Reading a nanobody interface with a Ras-GEF domain-containing protein

The target, a Ras-GEF domain-containing protein from Oedothorax gibbosus: MPKYLTNMLKNIFPCLNHGTEAGPLVRASPKKYAAQLTIMDFNVLKNITLEEMSNPPFNKENTPNVDAFKDQHNFVTNWAVSEILTFQQAKNRAKLISFFIKLAVELRKINNVNSLVAVLVALRTAAIHRLEKTWDLVPKALKKKFEKMCHLIESDFNMTDLRRLQDEMKTPCLPYIAEYQSDVIRVEEMLKKFPRGEEEKAELYHKQMLNIFRPIEKCQKSNYDHLKKNALIEAYFHVIGEKLDIFKMTAQEQNNFTFKLSKDVEP

The starting binder, a nanobody: QLQLVESGGGLVQAGGSLRLSCTASGSIDSMGWFRQGPGKEREFVAVIFWSTGKTYYVDSVKGRFTISRDNAKNTLYLQMNSLKSEDTAVYYCAADPADDLDGPDYWGKGTRVTVSS

Modelled complex:
């Protein structure tokens, strides 16, 4: 590993191992982490309003809760990628991938689709997907569970399987909302081209926004009082969010940075 | 039922040092120190993951405080150097047990640290 990359990694990943010891997550409880992420996600979701979800064209600048919910999702994805890439040895990276697959299983059990998608996306990034030596060491049973869950996020025209899951899941639950945001944009684009009066367009727009928001409103009625916040996990997430430069980068910078780390640990 | 007993608090002049201890009655997965200053919310100070020895600190204490463990004594330490008046707080030990990773975290009753100017 080049000396300048080693020094940069020590500053970015203060828990970087010399390839001999597991990080904090190897023996961690996926169930505890799933609960913690669910509490964090719900504390933001409960504040999202119809007005915020109707961002285009109404109030683009006033979407603080939608933005925070997306930031939480992106935090989980970058956290997973970063933790896996801290290890020089494929066996340790495979243990981390195994933890994140187990975390995804727990998130699915409690219907936290937002963090579930974030973890699945992390494991499918180019930086992680390309790690053939690492993936060869992941237990076959876990790889099968991962592949099955990935069917939820495999592209078709309208993300049909994910939408069906979110429509059918019972409270308490948390949705992945990017599809609903896309629906808002699609409705706006359709109405721009529709040769009808302003009153009819406004009525149709309102009806469509209510339909788009209904699944989110269902999830906002969730009761998570049975989940207990863990102060030690909260402290860990706080330090990760404060210390790692990846959380201060744009999405493009994050992708470029993590891919370079990936090439370094498995050329 | 995991029990945590803190000790080592006291009155110290600014610039001084104190060492806090926390002894646990059972197996540990992770432990940490938290503090609550007068009129403030409880805040994170430092955490250690027991099996790996990895440590994390809040920025305000980094370089001044050192968290450590003694596996044989099942004891967590916090070495506090270059103490400042803003370090005045009740310091709490918290732990996740190793024998019930899905169970709750446990807390000690706290030990008071007062830093005089």

The site has a largely hydrophobic helical face, running from target Ala231 to Ile240. Nearby lie the loop from Ala22 to Ser29 and the positively charged Lys31 and Lys32. Numbering is sequential along each chain, with no antibody scheme, and every replacement is in the binder. All structures and effects on binding described here come from prediction, not from laboratory experiments.

1. The round combines lysine 54 to tryptophan with aspartate 96 to glutamine. Lys54 hydrogen-bonds to target Asn17, while Asp96 forms a salt bridge with target Lys32, hydrogen-bonds to Asn230 and touches Leu232. The variant ranks worse than the start and has no reliable pose. Lost charge pairing or added bulk could be responsible.

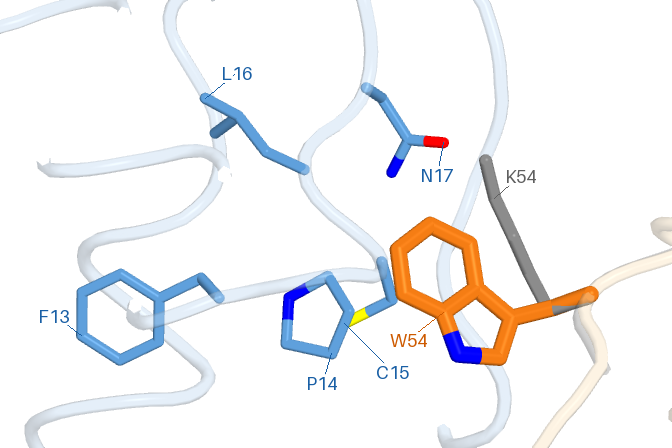
Lysine 54 (gray) to tryptophan (orange), laid onto the earlier pose, with target Phe13 to Asn17 in blue. Throughout, dashed lines are the polar contacts of just the one model drawn; only those that persist from model to model count as bonds in the text.

2. Threonine 52 to serine removes a methyl group from a residue lying against target Gly23. Computed binding is about the same, so the start is retained. Ser52 touches target Ala22 and Gly23, which suggests that the methyl contributes little here.

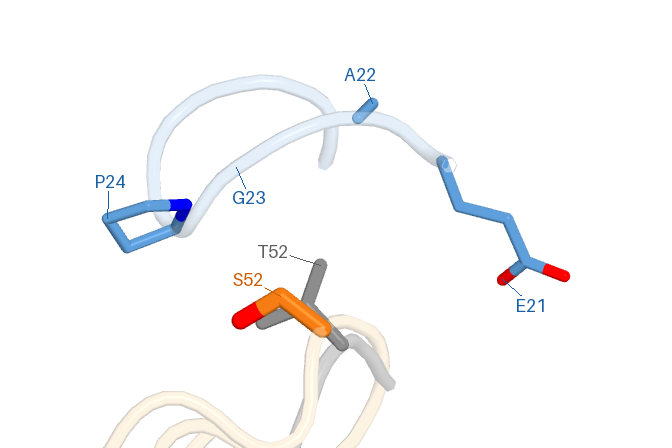
Threonine 52 to serine, beside target Glu21 to Pro24.

3. Aspartate 29 to tyrosine alters a residue that only grazes target Arg27. The variant ranks better and becomes the best design so far. Tyr29 hydrogen-bonds to the backbone of target Pro24 and rests against Ala28. The longer side chain probably spans a gap that aspartate leaves open.

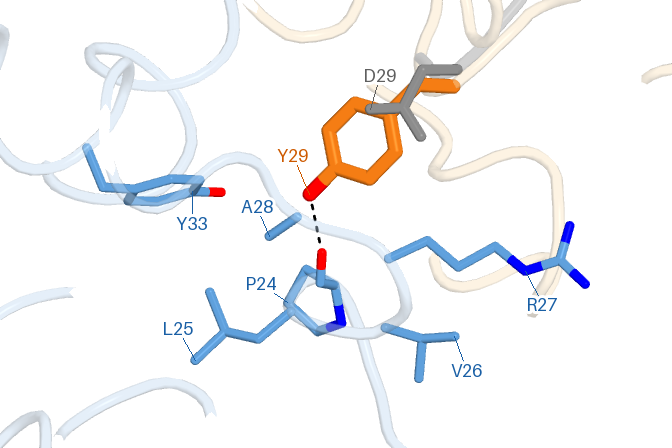
Aspartate 29 to tyrosine, with target Pro24 to Ala28 and Tyr33.

4. Tyrosine 56 to leucine accompanies aspartate 96 to serine. Tyr56 lies against target Tyr236 and Val239, and Asp96 engages target Lys32, Asn230 and Leu232. The pair comes out far behind in the prediction, with no dependable placement. Both aromatic packing and a salt bridge are probably at stake, but their costs cannot be separated.

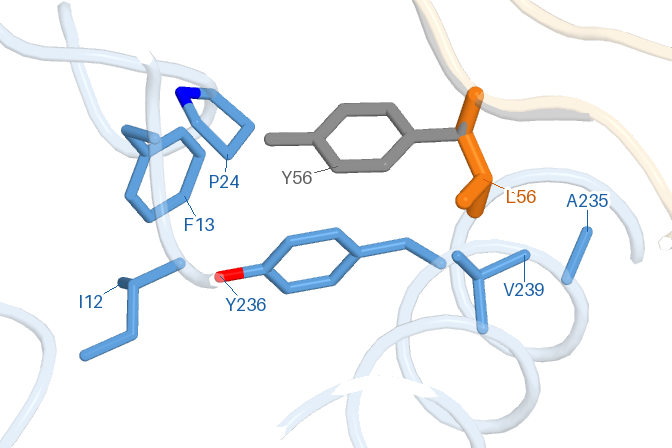
Tyrosine 56 to leucine, laid onto the earlier pose near target Tyr236 and Val239.

5. Tyrosine 29 to tryptophan enlarges the ring that meets target Pro24 and Ala28. The predicted effect is strongly negative, and Tyr29 stays. The binder's position becomes uncertain, perhaps because tryptophan lacks the hydroxyl or is too broad for the space beside the loop.

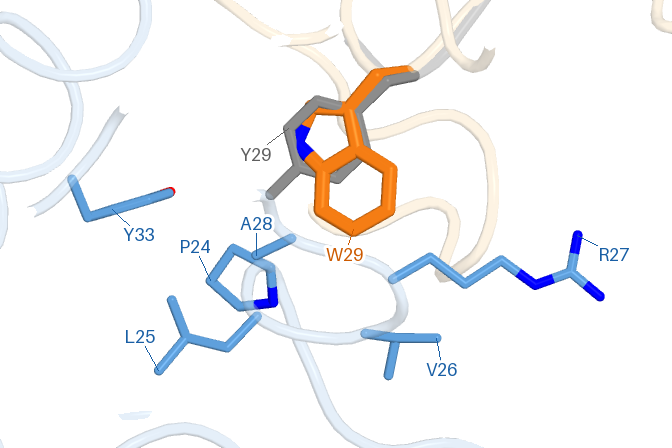
Tyrosine 29 to tryptophan, laid onto the earlier pose near target Pro24, Ala28 and Tyr33.

6. Serine 30 to leucine is paired with lysine 54 to isoleucine. Ser30 scarcely reaches target Leu232, and Lys54 now lies against target Leu16. Computed binding goes up sharply, and both replacements are carried forward. Leu30 packs against target Leu232 and Ile233, and Ile54 against target His18 and Gly23. Among other shifts, binder Asp102 trades a hydrogen bond to target Ser29 for a salt bridge with Lys31. Added hydrophobic packing is a plausible reason for the pair's gain.

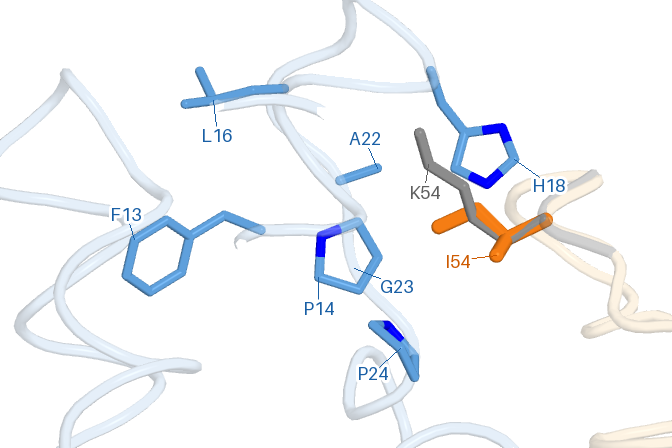
Lysine 54 to isoleucine, with target Leu16, His18, Ala22 and Gly23.

7. Leucine 30 to serine reverts the residue touching target Leu232 and Ile233. The variant ranks far worse and is set aside. No trustworthy pose emerges, so this version of the binder appears to depend on leucine's packing, even with Ile54 present.

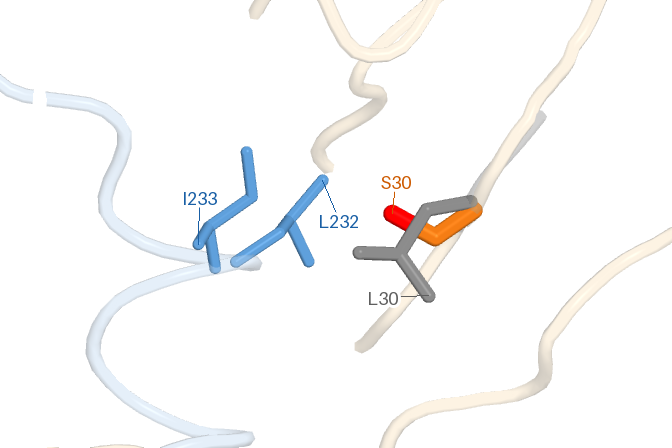
Leucine 30 to serine, laid onto the earlier pose beside target Leu232 and Ile233.

8. This round joins tyrosine 29 to tryptophan with isoleucine 54 to tryptophan. Tyr29 hydrogen-bonds to target Tyr33 and the Pro24 backbone and packs against Arg27, Ala28 and Tyr33; Ile54 touches target His18 and Gly23. Computed binding goes down steeply. In a shifted pose, Trp29 retains only packing with target Pro24, while Trp54 meets target Pro14, Val239 and Lys243. Binder Phe44 and Phe49 lose target Val239 and Pro24, respectively, suggesting that the large rings displace existing contacts.

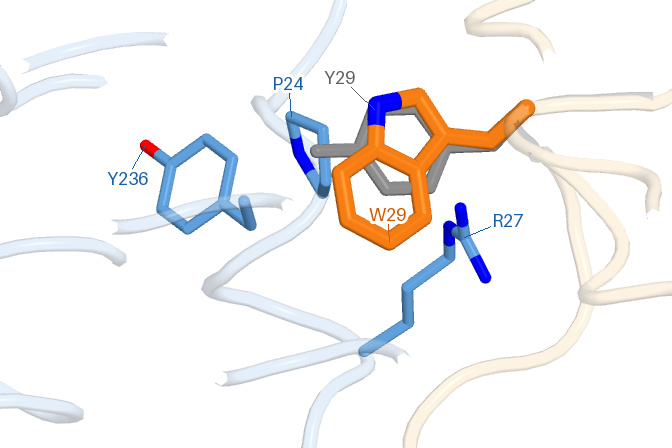
Tyrosine 29 to tryptophan, with the old binder laid onto the new pose near target Pro24, Arg27 and Tyr236.

9. Leucine 30 to serine now comes with proline 104 to alanine. Leu30 contacts target Leu232 and Ile233, and Pro104 contacts target Lys228. The pair comes out ahead in the prediction and becomes the best design so far. Ser30 only brushes target Leu232, and Ala104 still meets target Lys228. Binder Pro97 gains a backbone hydrogen bond to target Lys32, and binder Asp105 gains packing with target Ala231. Only Ala104 distinguishes this variant from round 7, so it accounts for their difference, perhaps by freeing the binder's loop from proline's constraint.

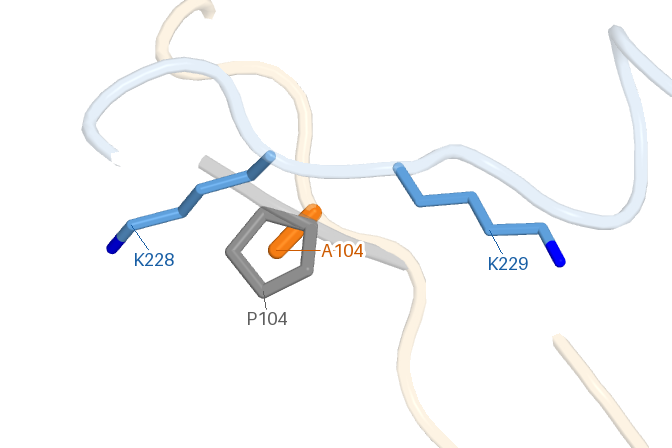
Proline 104 to alanine, beside target Lys228 and Lys229.

10. Isoleucine 54 to glutamate is made alongside aspartate 96 to methionine. Ile54 sits against target His18, Ala22 and Gly23, while Asp96 bonds with target Lys32 and Asn230. Together they are expected to hurt badly, and no pose is convincing. The likely difficulty is placing charge at a packing position while removing it from a salt bridge.

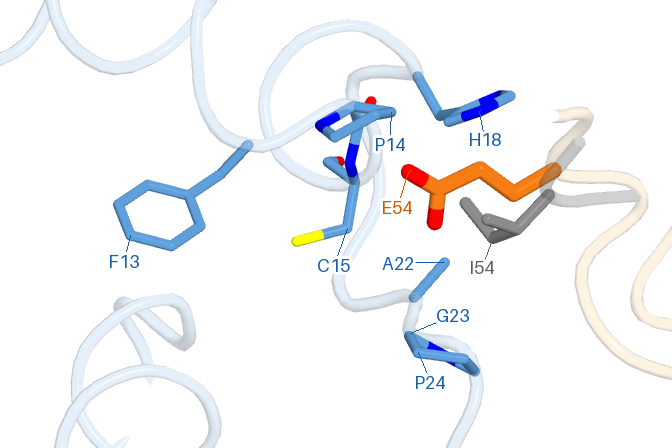
Isoleucine 54 to glutamate, laid onto the earlier pose near target His18, Ala22 and Gly23.

11. Aspartate 105 to tryptophan changes a residue that touches target Asn230 and Ala231 and hydrogen-bonds to the backbone of Ala231 and Leu232. It ranks far worse, and the binder cannot be placed reliably. Aspartate suits the exposed backbone NH groups at the start of a helix; tryptophan cannot accept those bonds and may also crowd the site.

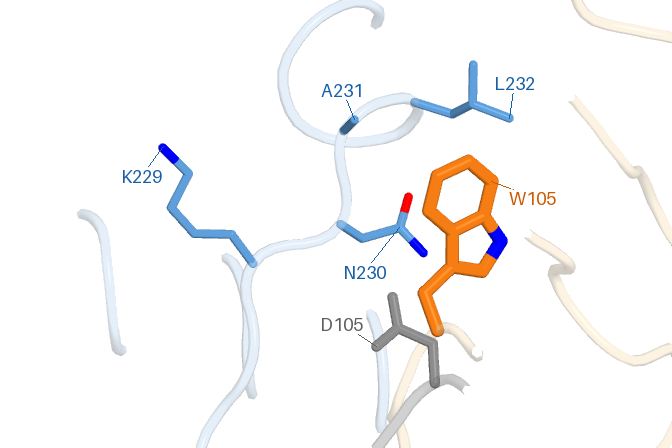
Aspartate 105 to tryptophan, with target Lys229 to Leu232.

12. Glycine 103 to alanine adds a methyl where the binder's backbone hydrogen-bonds to target Asn230. The prediction is essentially unchanged, and Gly103 stays. Ala103 merely grazes target Lys32, so that hydrogen bond seems dispensable.

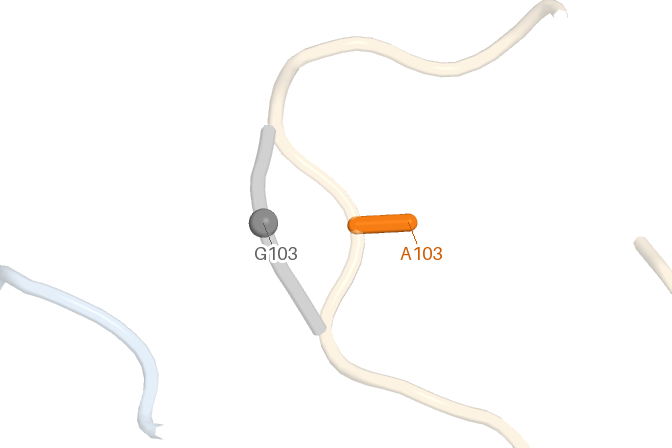
Glycine 103 to alanine, with the old binder laid onto the new pose and no target residue close enough to draw.

13. The replacements are phenylalanine 49 to leucine and glycine 53 to tyrosine. Phe49 touches target Pro24 and Tyr236, whereas Gly53 has no consistent partner. The predicted effect is large and negative. Leu49 keeps only target Tyr236, and Tyr53 hardly reaches target Glu21. Losing the ring that spans the target's loop and helix may matter, as may losing glycine's flexibility.

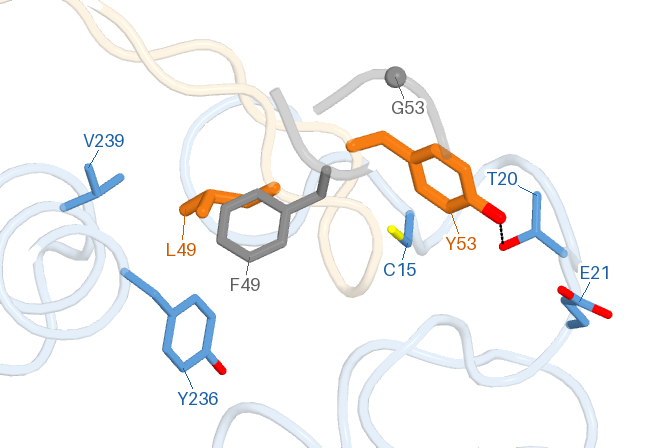
Phenylalanine 49 to leucine and glycine 53 to tyrosine, with the old binder laid onto the new pose near target Glu21 and Tyr236.

14. Methionine 31 to leucine and glycine 32 to alanine affect residues in only faint contact with target Leu232. The variant falls far behind in the prediction and lacks a reliable pose. The contacts do not explain this; the binder's internal packing may be disturbed.

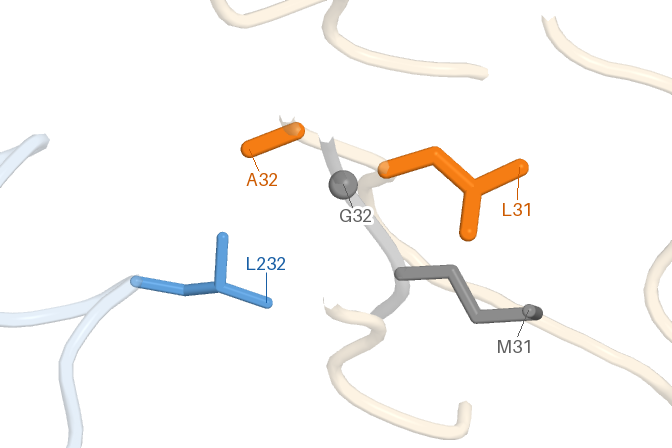
Methionine 31 to leucine and glycine 32 to alanine, near target Leu232.

15. Proline 97 to arginine is combined with alanine 104 to proline. The Pro97 backbone hydrogen-bonds to target Lys32, and Ala104 touches target Lys228. Computed binding goes down a long way, and neither is kept. Arg97 only skims target Lys32, and Pro104 has no steady contact. Restoring proline with Ser30 present echoes round 7, though arginine may also be repelled by the target's lysines.

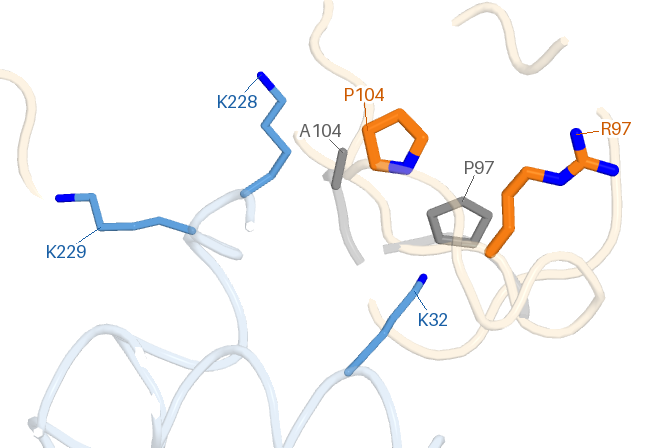
Proline 97 to arginine and alanine 104 to proline, with target Lys32, Lys228 and Lys229.

The best design overall comes from round 9. It carries aspartate 29 to tyrosine, lysine 54 to isoleucine and proline 104 to alanine, ranks far better than the start, and has a confidently predicted interface.

Its sequence: QLQLVESGGGLVQAGGSLRLSCTASGSIYSMGWFRQGPGKEREFVAVIFWSTGITYYVDSVKGRFTISRDNAKNTLYLQMNSLKSEDTAVYYCAADPADDLDGADYWGKGTRVTVSS

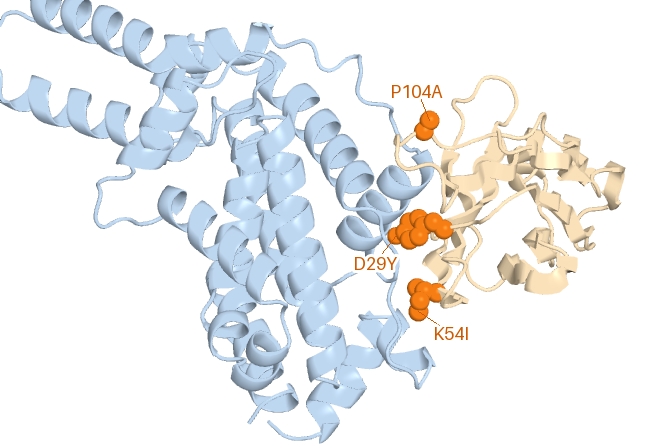
The final complex, with the target pale blue, the binder pale orange and side chains that differ from the start as orange spheres.

On the target's helical face, the predictions favor hydrophobic, mostly aromatic cover. Binder Phe34, Phe44, Val47, Phe49, Tyr56 and Trp107 supply it, although none is tested alone. Beside the target loop around Pro24, they favor tyrosine at binder position 29, for both packing and hydrogen bonding, and the best design places a compact hydrophobic isoleucine at 54.

The favored polar contacts are acidic: binder Asp96 and Asp102 pair with target Lys32 and Lys31, respectively, and binder Asp105 meets the start of the target helix. Within the binder, alanine is preferred to proline at 104 when position 30 is serine, and small changes at 52 and 103 are tolerated. The predictions argue against tryptophan at 29 or 105. On the less direct evidence of paired replacements, they also discourage tryptophan or glutamate at 54, removing the charge at 96 or the rings at 49 and 56, and disturbing Met31, Gly32, Gly53 or Pro97.